# Editing a nanobody against a GNAT family N-acetyltransferase

The surface this nanobody covers is a patch of β-strands and an adjoining loop on a GNAT family N-acetyltransferase from Actinomycetes. It offers hydrophobic side chains, charged groups and backbone available for hydrogen bonding. All structures here are computer models, and every effect on binding is predicted from them rather than measured.

Target sequence: MDIDRVAELRRWEEAGAVWRVVGRTATSVTISLLSCDGGEQVGLFTSADPRVLDFLGDRVTSEE

Starting nanobody: EVQLQESGGGLVQAGGSLRLSCAASGSTSGIDLMGWYRQAPGKQREVVAVITTSGSAAYVDSVKGRFTISRDNAKNTVYLQMNSLKPEDTAVYYCNVQIKTDGWYSEWGKGTLVTVSS

Co-folded model of the target and the binder:
């Protein structure tokens, strides 16, 4: 199944949960998905999708 | 501010094990996510494993089941136990910490070389 990572990140933010950029190259990012308090990692993924890169912009965390 | 010192790298034969350590010193109260990264010759640095203050770990698929990240918050030290090593694990391994103070920033170690011979 294909995963829409922008939708996932948006839902994560809207639920009050945290994402963090843990790796970035010119063409890809690696994101850690964390619980609301930042204490539990529930996902880690790498994406080269330009839509993910555009969604993130300069941010390194959903907490700004 | 925060200084990182890695140790434990070296030469090991395929199938072997190594344990890396990285101790953080300085202004350590804001340390949050800790992790290990690696860079093989001719490649970009990639994440290997990251761990939260509560001990919740995540791994890249290529090392799941073989590597274990852990941390000792009292010592501000993060570890990487590397088992069943393969030649493709050969890289310089870097410690990284993400630090929250007024904003977010990160610090990197100088790296420790791991060479896995076949």
């Amino acid at each position: 199944m294909d995963i829409d990572r922008v939708a996932e990140l948006r839902r994560w933010e809207e639920a009050g949960a945290v994402w963090r950029v843990v790796g970035r190259t010119a063409t890809s990012v690696t994101i850690s998905l964390l619980s609301c308090d930042g204490g539990e990692q529930v996902g880690l993924f790498t994406s080269a999708d330009p839509r993910v890169l555009d969604f993130l912009g300069d941010r390194v965390t959903s907490e700004e | 501010e925060v200084q990182l010192q890695e140790s434990g790298g070296g030469l090991v034969q395929a199938g072997g094990s190594l344990r890396l350590s990285c101790a953080a010193s300085g202004s350590t109260s804001g340390i949050d996510l800790m992790g290990w990264y690696r860079q093989a010759p001719g490649k970009q640095r990639e994440v290997v494993a990251v761990i939260t203050t509560s001990g919740s770990a995540a791994y890249v698929d290529s090392v799941k089941g073989r590597f274990t990240i852990s941390r000792d918050n009292a010592k501000n030290t993060v570890y990487l136990q590397m088992n069943s090593l393969k030649p493709e694990d050969t890289a310089v391994y870097y410690c990284n910490v993400q630090i929250k103070t007024d904003g977010w920033y990160s610090e990197w170690g100088k790296g420790t070389l791991v060479t896995v011979s076949s």

Numbering runs sequentially along each chain, without an antibody scheme, and residues belong to the binder unless marked as the target's. At the start, CDR2 lies against target Gly39, Glu40 and Gln41, while CDR1, CDR3 and several framework residues meet the strands. Each trial edits the baseline, meaning the best design so far.

1. Problem: Are A57T and A58Y likely to reinforce the interaction with the target? Solution: No, they are predicted to undermine it. In the baseline's CDR2, Ala58 rests against target Gln41 and Leu44, while Ala57 only grazes that glutamine. The variant cannot be placed reliably on the target. Tyrosine may be too large for the alanine's space, though either edit could be responsible.

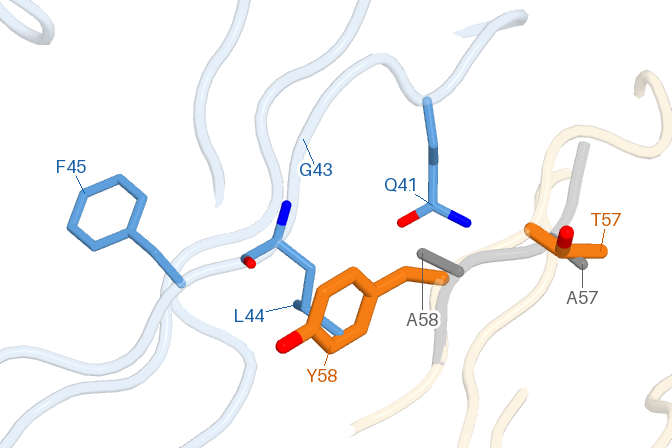
A58Y and A57T are laid onto the earlier pose, with old side chains in gray, new ones in orange and target Gln41, Gly43, Leu44 and Phe45 in blue. Dashes in these pictures mark polar contacts in a single prediction; the description keeps to bonds found in a majority of the models.

2. Problem: Following V50N and S56Y, how does the binder compare with the baseline? Solution: It is predicted to bind worse. Val50 sits against target Val22, Ser56 lies against target Glu40, and both hydrogen-bond to target Gln41. No dependable binding arrangement emerges after the edits. Asparagine may suit the hydrophobic contact poorly, and tyrosine may crowd the loop.

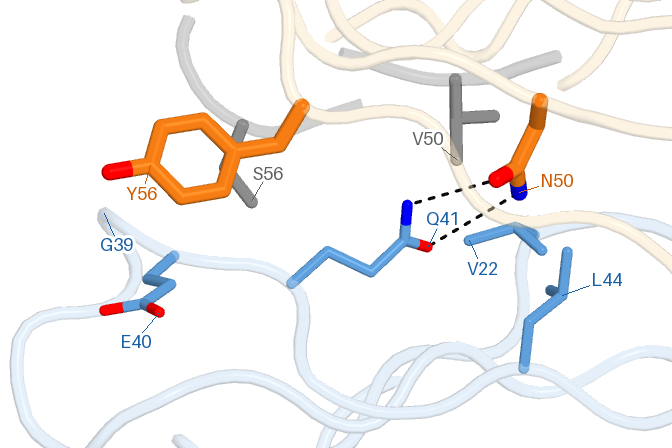
S56Y and V50N appear with target Val22, Glu40 and Gln41.

3. Problem: What happens to binding with S56H and A57Q? Solution: It is expected to weaken. Both edits enlarge small CDR2 residues beside target Gln41, and the variant's position becomes uncertain. The added bulk could disturb the close approach that Ser56 needs for its backbone hydrogen bonding.

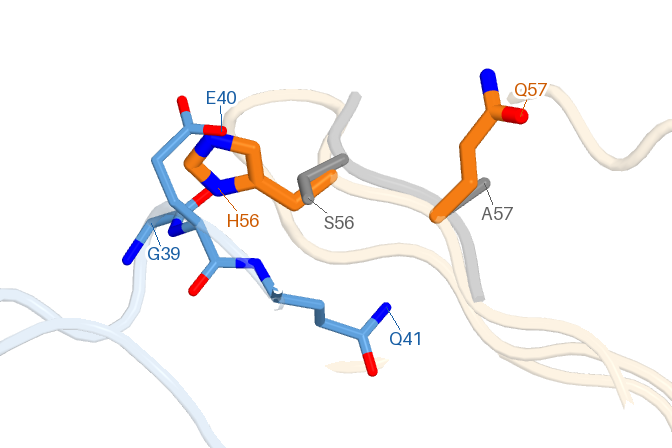
S56H and A57Q are overlaid on the earlier pose beside target Gly39, Glu40 and Gln41.

4. Problem: Would T52Y and A57Q help or hurt the interaction? Solution: Hurt, according to the prediction. Thr52 nestles against target Gly39 and Gln41 and hydrogen-bonds to the glycine's backbone. Tyrosine carries its hydroxyl much farther out and probably cannot do the same job. Without a trustworthy model of the complex, and with Ala57 also changed, this remains an inference.

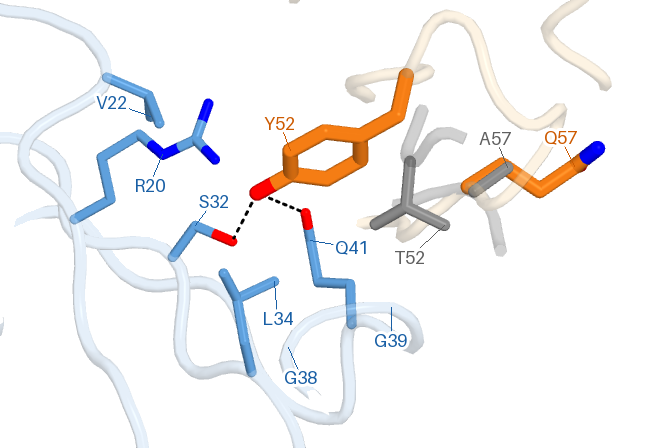
T52Y and A57Q are shown near target Arg20, Val22, Gly39 and Gln41.

5. Problem: Do D32F and S56L make this a better binder? Solution: No, a worse one is predicted. Asp32 in CDR1 forms a salt bridge with target Arg20, which phenylalanine cannot supply. Leucine meanwhile puts a larger, oily group where Ser56 meets target Glu40 and Gln41. Either change might explain why the variant finds no convincing fit.

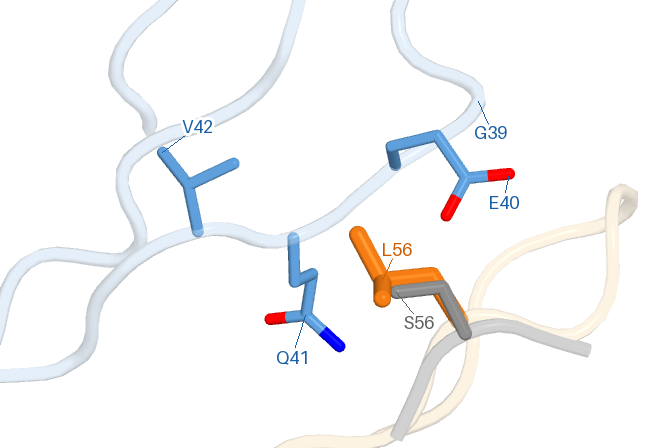
S56L is superimposed on the earlier pose by target Gly39, Glu40, Gln41 and Val42.

6. Problem: I51T with A58G: good idea or bad idea for binding? Solution: Bad idea; predicted binding drops. Ile51 only brushes target Gln41, whereas Ala58 fits against both it and target Leu44. The edited nanobody has no clear placement. Glycine removes the alanine's methyl group and adds flexibility, while threonine may weaken CDR2's internal packing.

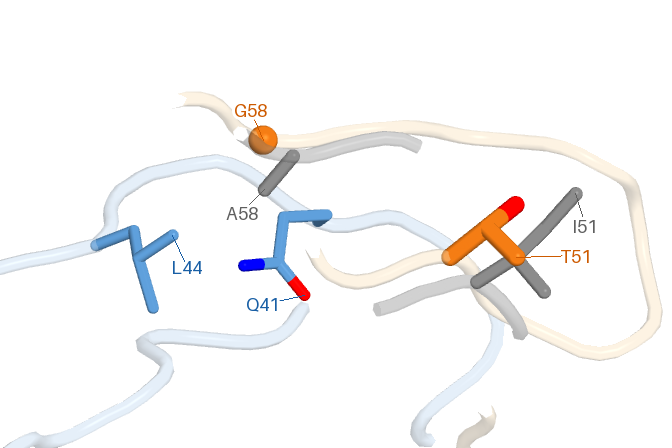
A58G and I51T are drawn with target Gln41 and Leu44.

7. Problem: Is the interaction likely to be reinforced by D32L and T52A? Solution: No, it is expected to suffer. Leucine lacks the charge that pairs Asp32 with target Arg20, and alanine lacks the hydroxyl that Thr52 offers near target Gly39. Lost polar contacts are a plausible cause, although the variant's geometry is too uncertain to confirm it.

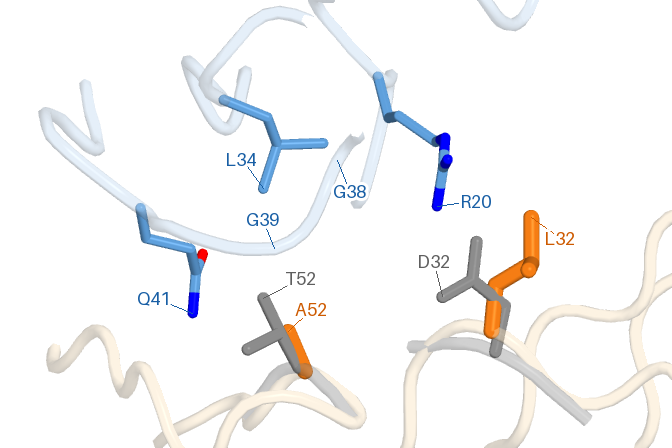
T52A and D32L are laid onto the earlier pose near target Arg20, Gly39 and Gln41.

8. Problem: After L33F and I51F, how does binding compare with the baseline? Solution: It is predicted to be comparable. In CDR1, Phe33 presses against target Arg20 and Val22, which Leu33 hardly reaches, while position 51 stays marginal. The nanobody shifts, and framework Val47 gains contacts with target Leu44 and Thr46, but losses include Thr52's hydrogen bond to target Gly39. These changes may cancel out, and the baseline stays.

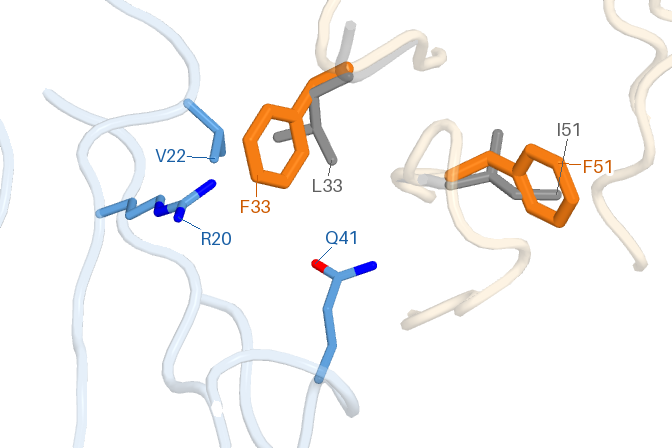
L33F and I51F appear with target Arg20, Val22 and Gln41, with the old binder laid onto the new pose.

9. Problem: What happens to binding if we go with L33I and A58P? Solution: Very little, by prediction. Ile33 makes fuller contact with target Val22, and Pro58 touches target Gln41 and Leu44 as alanine does. The nanobody sits differently, however, so proline may not fit the original arrangement. Neither edit is kept.

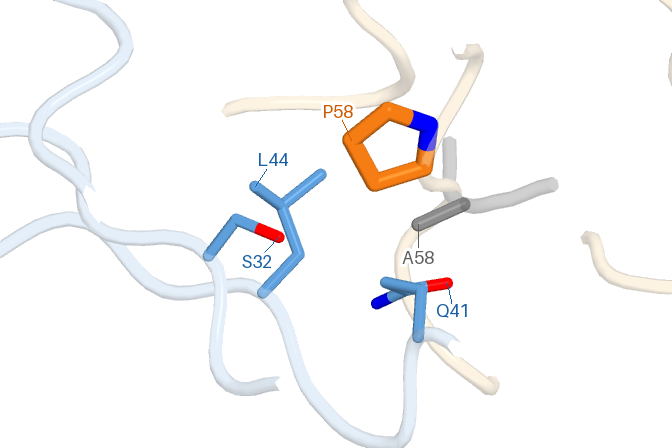
A58P is shown with target Ser32, Gln41 and Leu44.

10. Problem: Would S54N and S56R help or hurt? Solution: They are predicted to hurt. The serines hug the target's loop, with Ser54 hydrogen-bonding to the backbone of target Gly39. Arginine at 56 might seem a partner for target Glu40, but no reliable complex results. Every replacement tried at 56 is larger than serine, which suggests limited room, though none is tested alone.

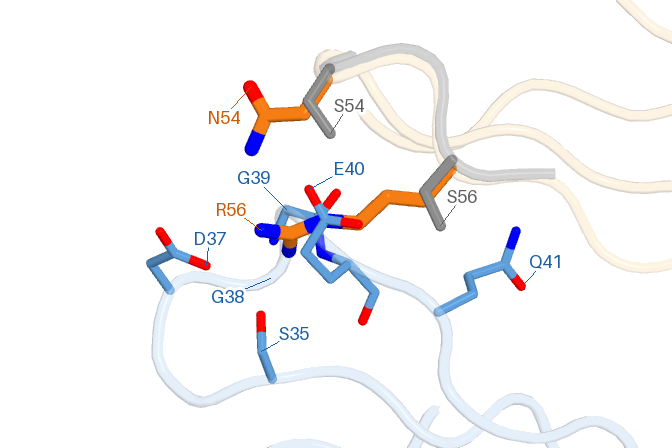
S56R and S54N are overlaid on the earlier pose beside target Asp37, Gly39, Glu40 and Gln41.

11. Problem: Does D102G make this a better binder? Solution: Yes, it is predicted to. Neither aspartate nor glycine at this CDR3 position makes a lasting contact with the target, so the contacts do not explain the gain. Removing a charge or freeing the loop's backbone might contribute. D102G joins the baseline.

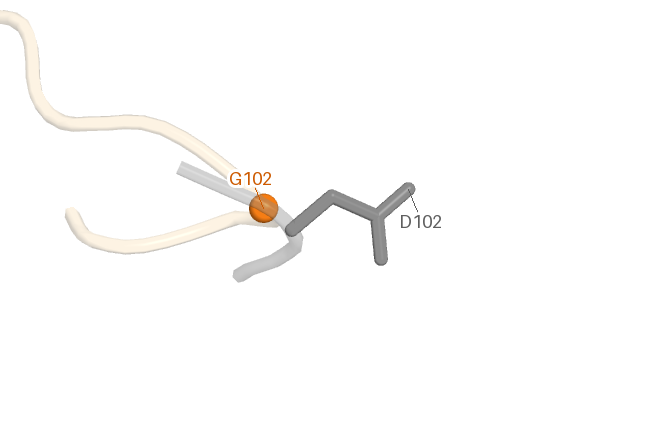
D102G is shown with no target residue close enough to draw.

12. Problem: L33I plus Y59H: good idea or bad? Solution: Bad; computed binding falls. Leu33 skims target Arg20, Val22 and Gln41, and Tyr59 in CDR2 skims target Leu44, so these faint contacts hardly explain the variant's uncertain placement. L33I is tolerated in trial 9, which casts suspicion on Y59H, but the accompanying sequence and pose differ there.

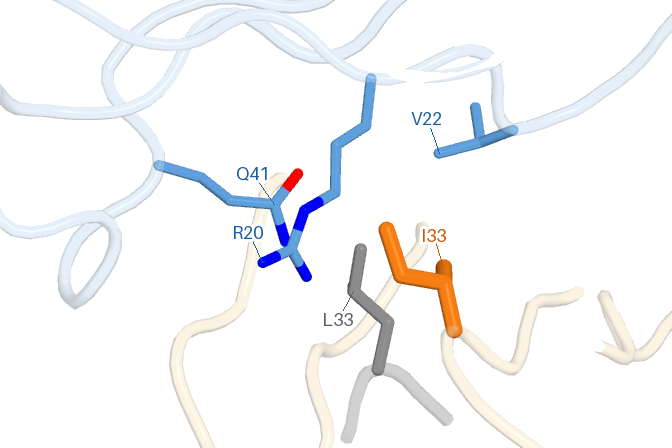
L33I appears beside target Arg20, Val22 and Gln41.

13. Problem: Are L33D and Q98T likely to reinforce the interaction? Solution: Yes, reinforcement is predicted. Asp33 forms a salt bridge with target Arg20 and lies against target Val22. In CDR3, Thr98 trades glutamine's hydrogen bond to the backbone of target Val21 for contact with target Val22. As the nanobody shifts, Asp32 gives up the arginine, Tyr37 moves from target Val22 to target Thr30, and Val47 and Val50 reach target Leu44. Both edits are carried forward, and their shares of the gain are unknown.

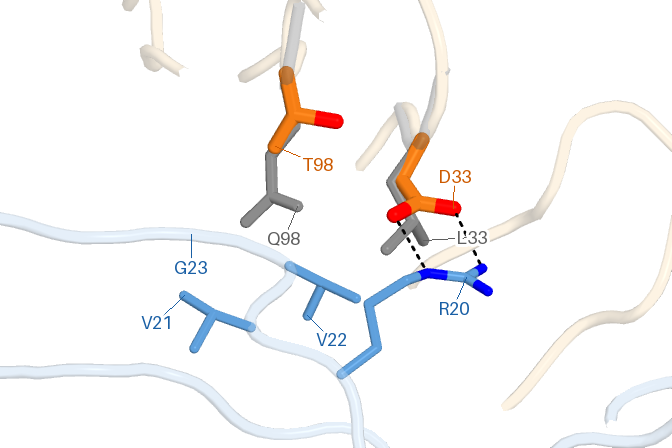
L33D and Q98T are drawn with target Arg20, Val21 and Val22, with the old binder laid onto the new pose.

14. Problem: Following D33S, how does the binder compare with the baseline? Solution: It is expected to bind worse. Serine loses the salt bridge to target Arg20 and scarcely reaches target Val22. Tyr37 regains its hydrogen bond to that valine's backbone, while Trp108 loses contact with target Thr25. Made alone, this edit suggests that aspartate's charge and reach matter here.

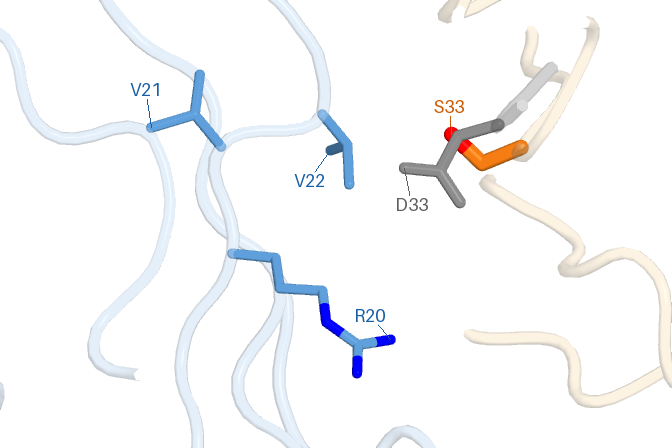
D33S is shown near target Arg20, Val21 and Val22.

15. Problem: What happens to binding with D33K and W104V? Solution: It is predicted to get much weaker. Lysine replaces the partner of target Arg20 with a like charge. Valine replaces the broad CDR3 ring that covers target Val21, Arg24 and Val60. The variant has no credible bound position, and repulsion and lost packing could both contribute.

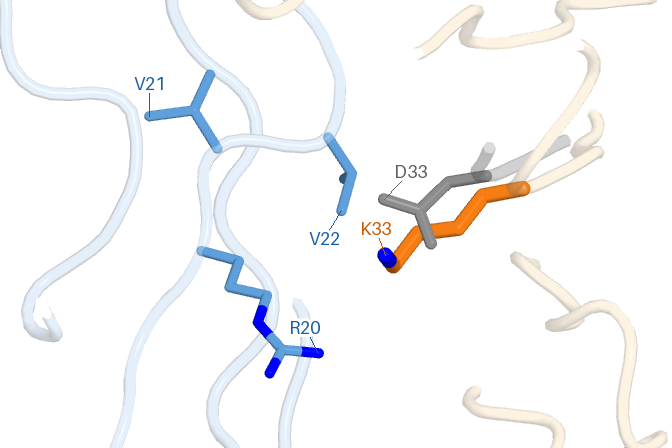
D33K appears with target Arg20, Val21 and Val22.

16. Problem: Would N96H and S106T help or hurt? Solution: Neither, really, in the prediction. Both original CDR3 residues lie at the fringe of contact. His96 gains a hydrogen bond to the backbone of target Val22, but Thr106 makes no persistent contact, and Trp108 loses its bond to the backbone of target Arg24. The trade appears even, and the baseline stands.

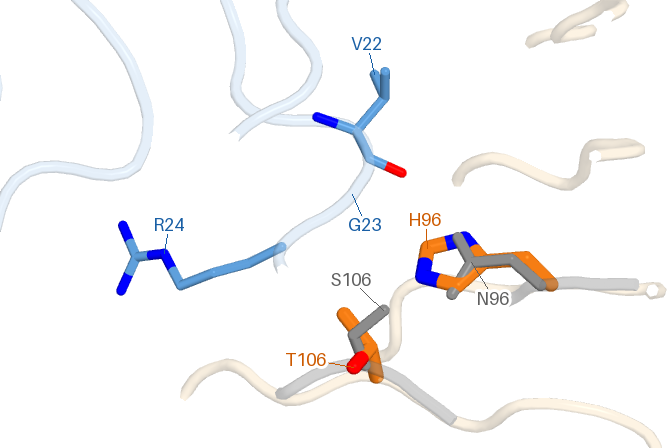
N96H and S106T are drawn beside target Val22, Gly23 and Arg24.

17. Problem: Do D32N and T52Y make a better binder? Solution: No, a far worse one is predicted. Asp32 now only grazes target Arg20, while Thr52 still leans on target Gln41. The variant cannot be positioned with confidence. T52Y also accompanies a loss in trial 4, so crowding by tyrosine is plausible, although neither trial isolates it.

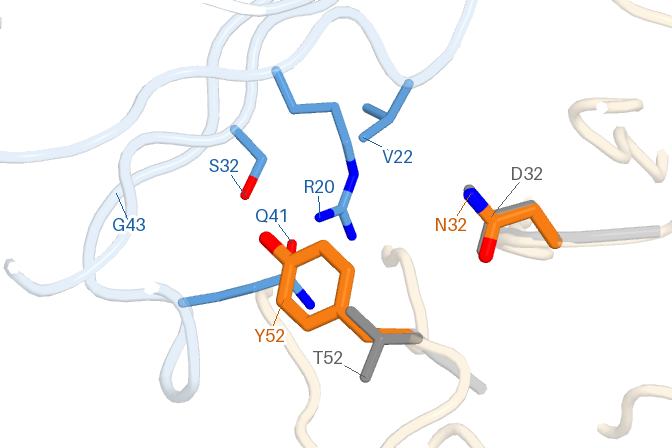
T52Y and D32N are superimposed on the earlier pose near target Arg20, Val22 and Gln41.

18. Problem: V50L: good idea or bad idea for binding? Solution: Bad idea; predicted affinity drops. Leucine keeps valine's contacts with target Val22, Leu44 and Gln41, and Glu46 gains one with target Thr46. However, Asp33 and Thr98 lose their packing against target Val22, as does Trp104 against target Val21. The longer side chain may prop the surfaces apart.

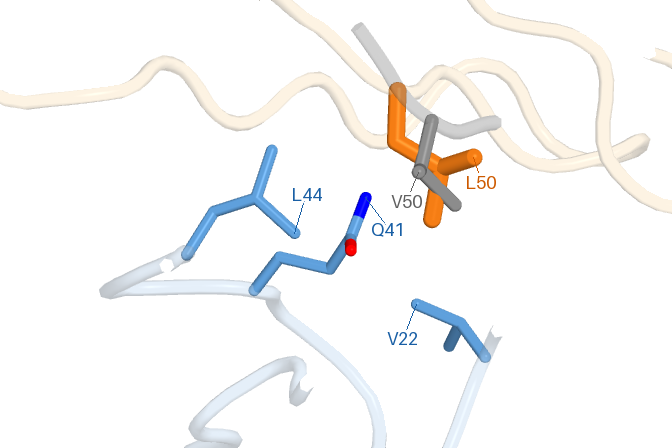
V50L is shown with target Val22, Gln41 and Leu44.

19. Problem: Is the interaction likely to be reinforced by T53S and S106Q? Solution: Yes, and the predicted gain is large. Where Ser106 hardly meets the target, Gln106 lies along target Arg24 and hydrogen-bonds to its backbone. Tyr37 recovers its bond to the backbone of target Val22, and Arg45 takes over from Trp108 against target Thr25. Position 53 in CDR2 has no stable contact before or after. Glutamine's reach is thus the likelier cause, though it is not tested alone. Both edits are kept.

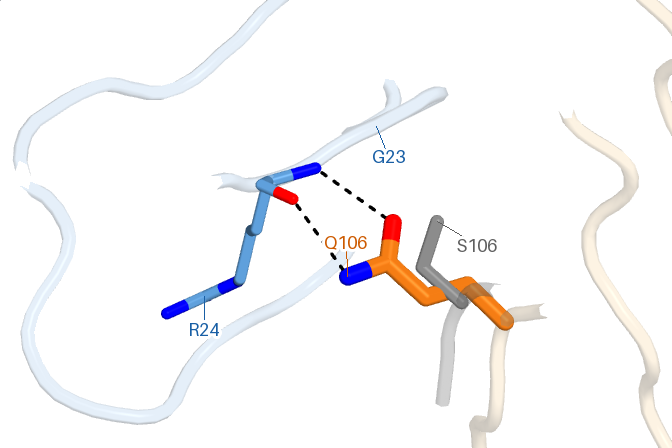
S106Q appears beside target Gly23 and Arg24.

The best design overall carries L33D, T53S, Q98T, D102G and S106Q. Its interface is modelled with confidence, and it is predicted to bind far better than the starting nanobody.

Final sequence: EVQLQESGGGLVQAGGSLRLSCAASGSTSGIDDMGWYRQAPGKQREVVAVITSSGSAAYVDSVKGRFTISRDNAKNTVYLQMNSLKPEDTAVYYCNVTIKTGGWYQEWGKGTLVTVSS

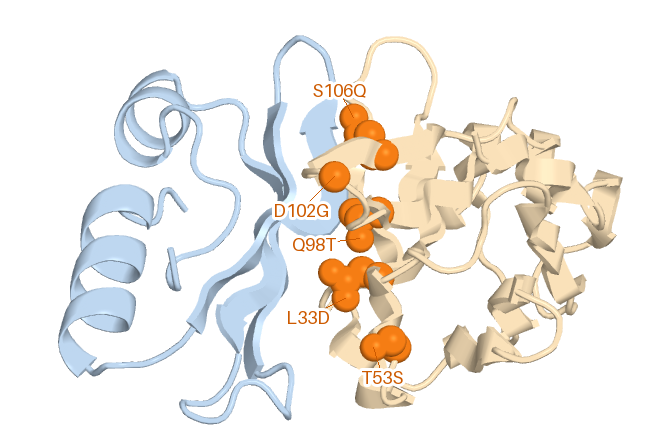
The whole final complex shows the target in pale blue and the binder in pale orange, with side chains that differ from the start as orange spheres.

Along the target's strands, the predictions favor aspartate at binder position 33 to pair with target Arg20, and compact side chains, Val50 and Thr98, around target Val22. They also favor residues able to reach the target's backbone: Tyr37 bonds to target Val22, Trp104 to target Val21, and Gln106 and Trp108 to target Arg24. Trp104 adds broad packing, and hydrophobic Val47 covers target Thr30, Leu44 and Phe45, although the framework positions are untested by edits. Away from the contacts, glycine is preferred to aspartate at 102.

Around target Gln41, the predictions favor keeping CDR2 small, with Thr52, Ser56 and Ala58, a lesson drawn from paired edits. They argue against bulky replacements there, against lengthening Val50 even to leucine, and against removing the negative charge at 33, especially reversing it while also shrinking Trp104.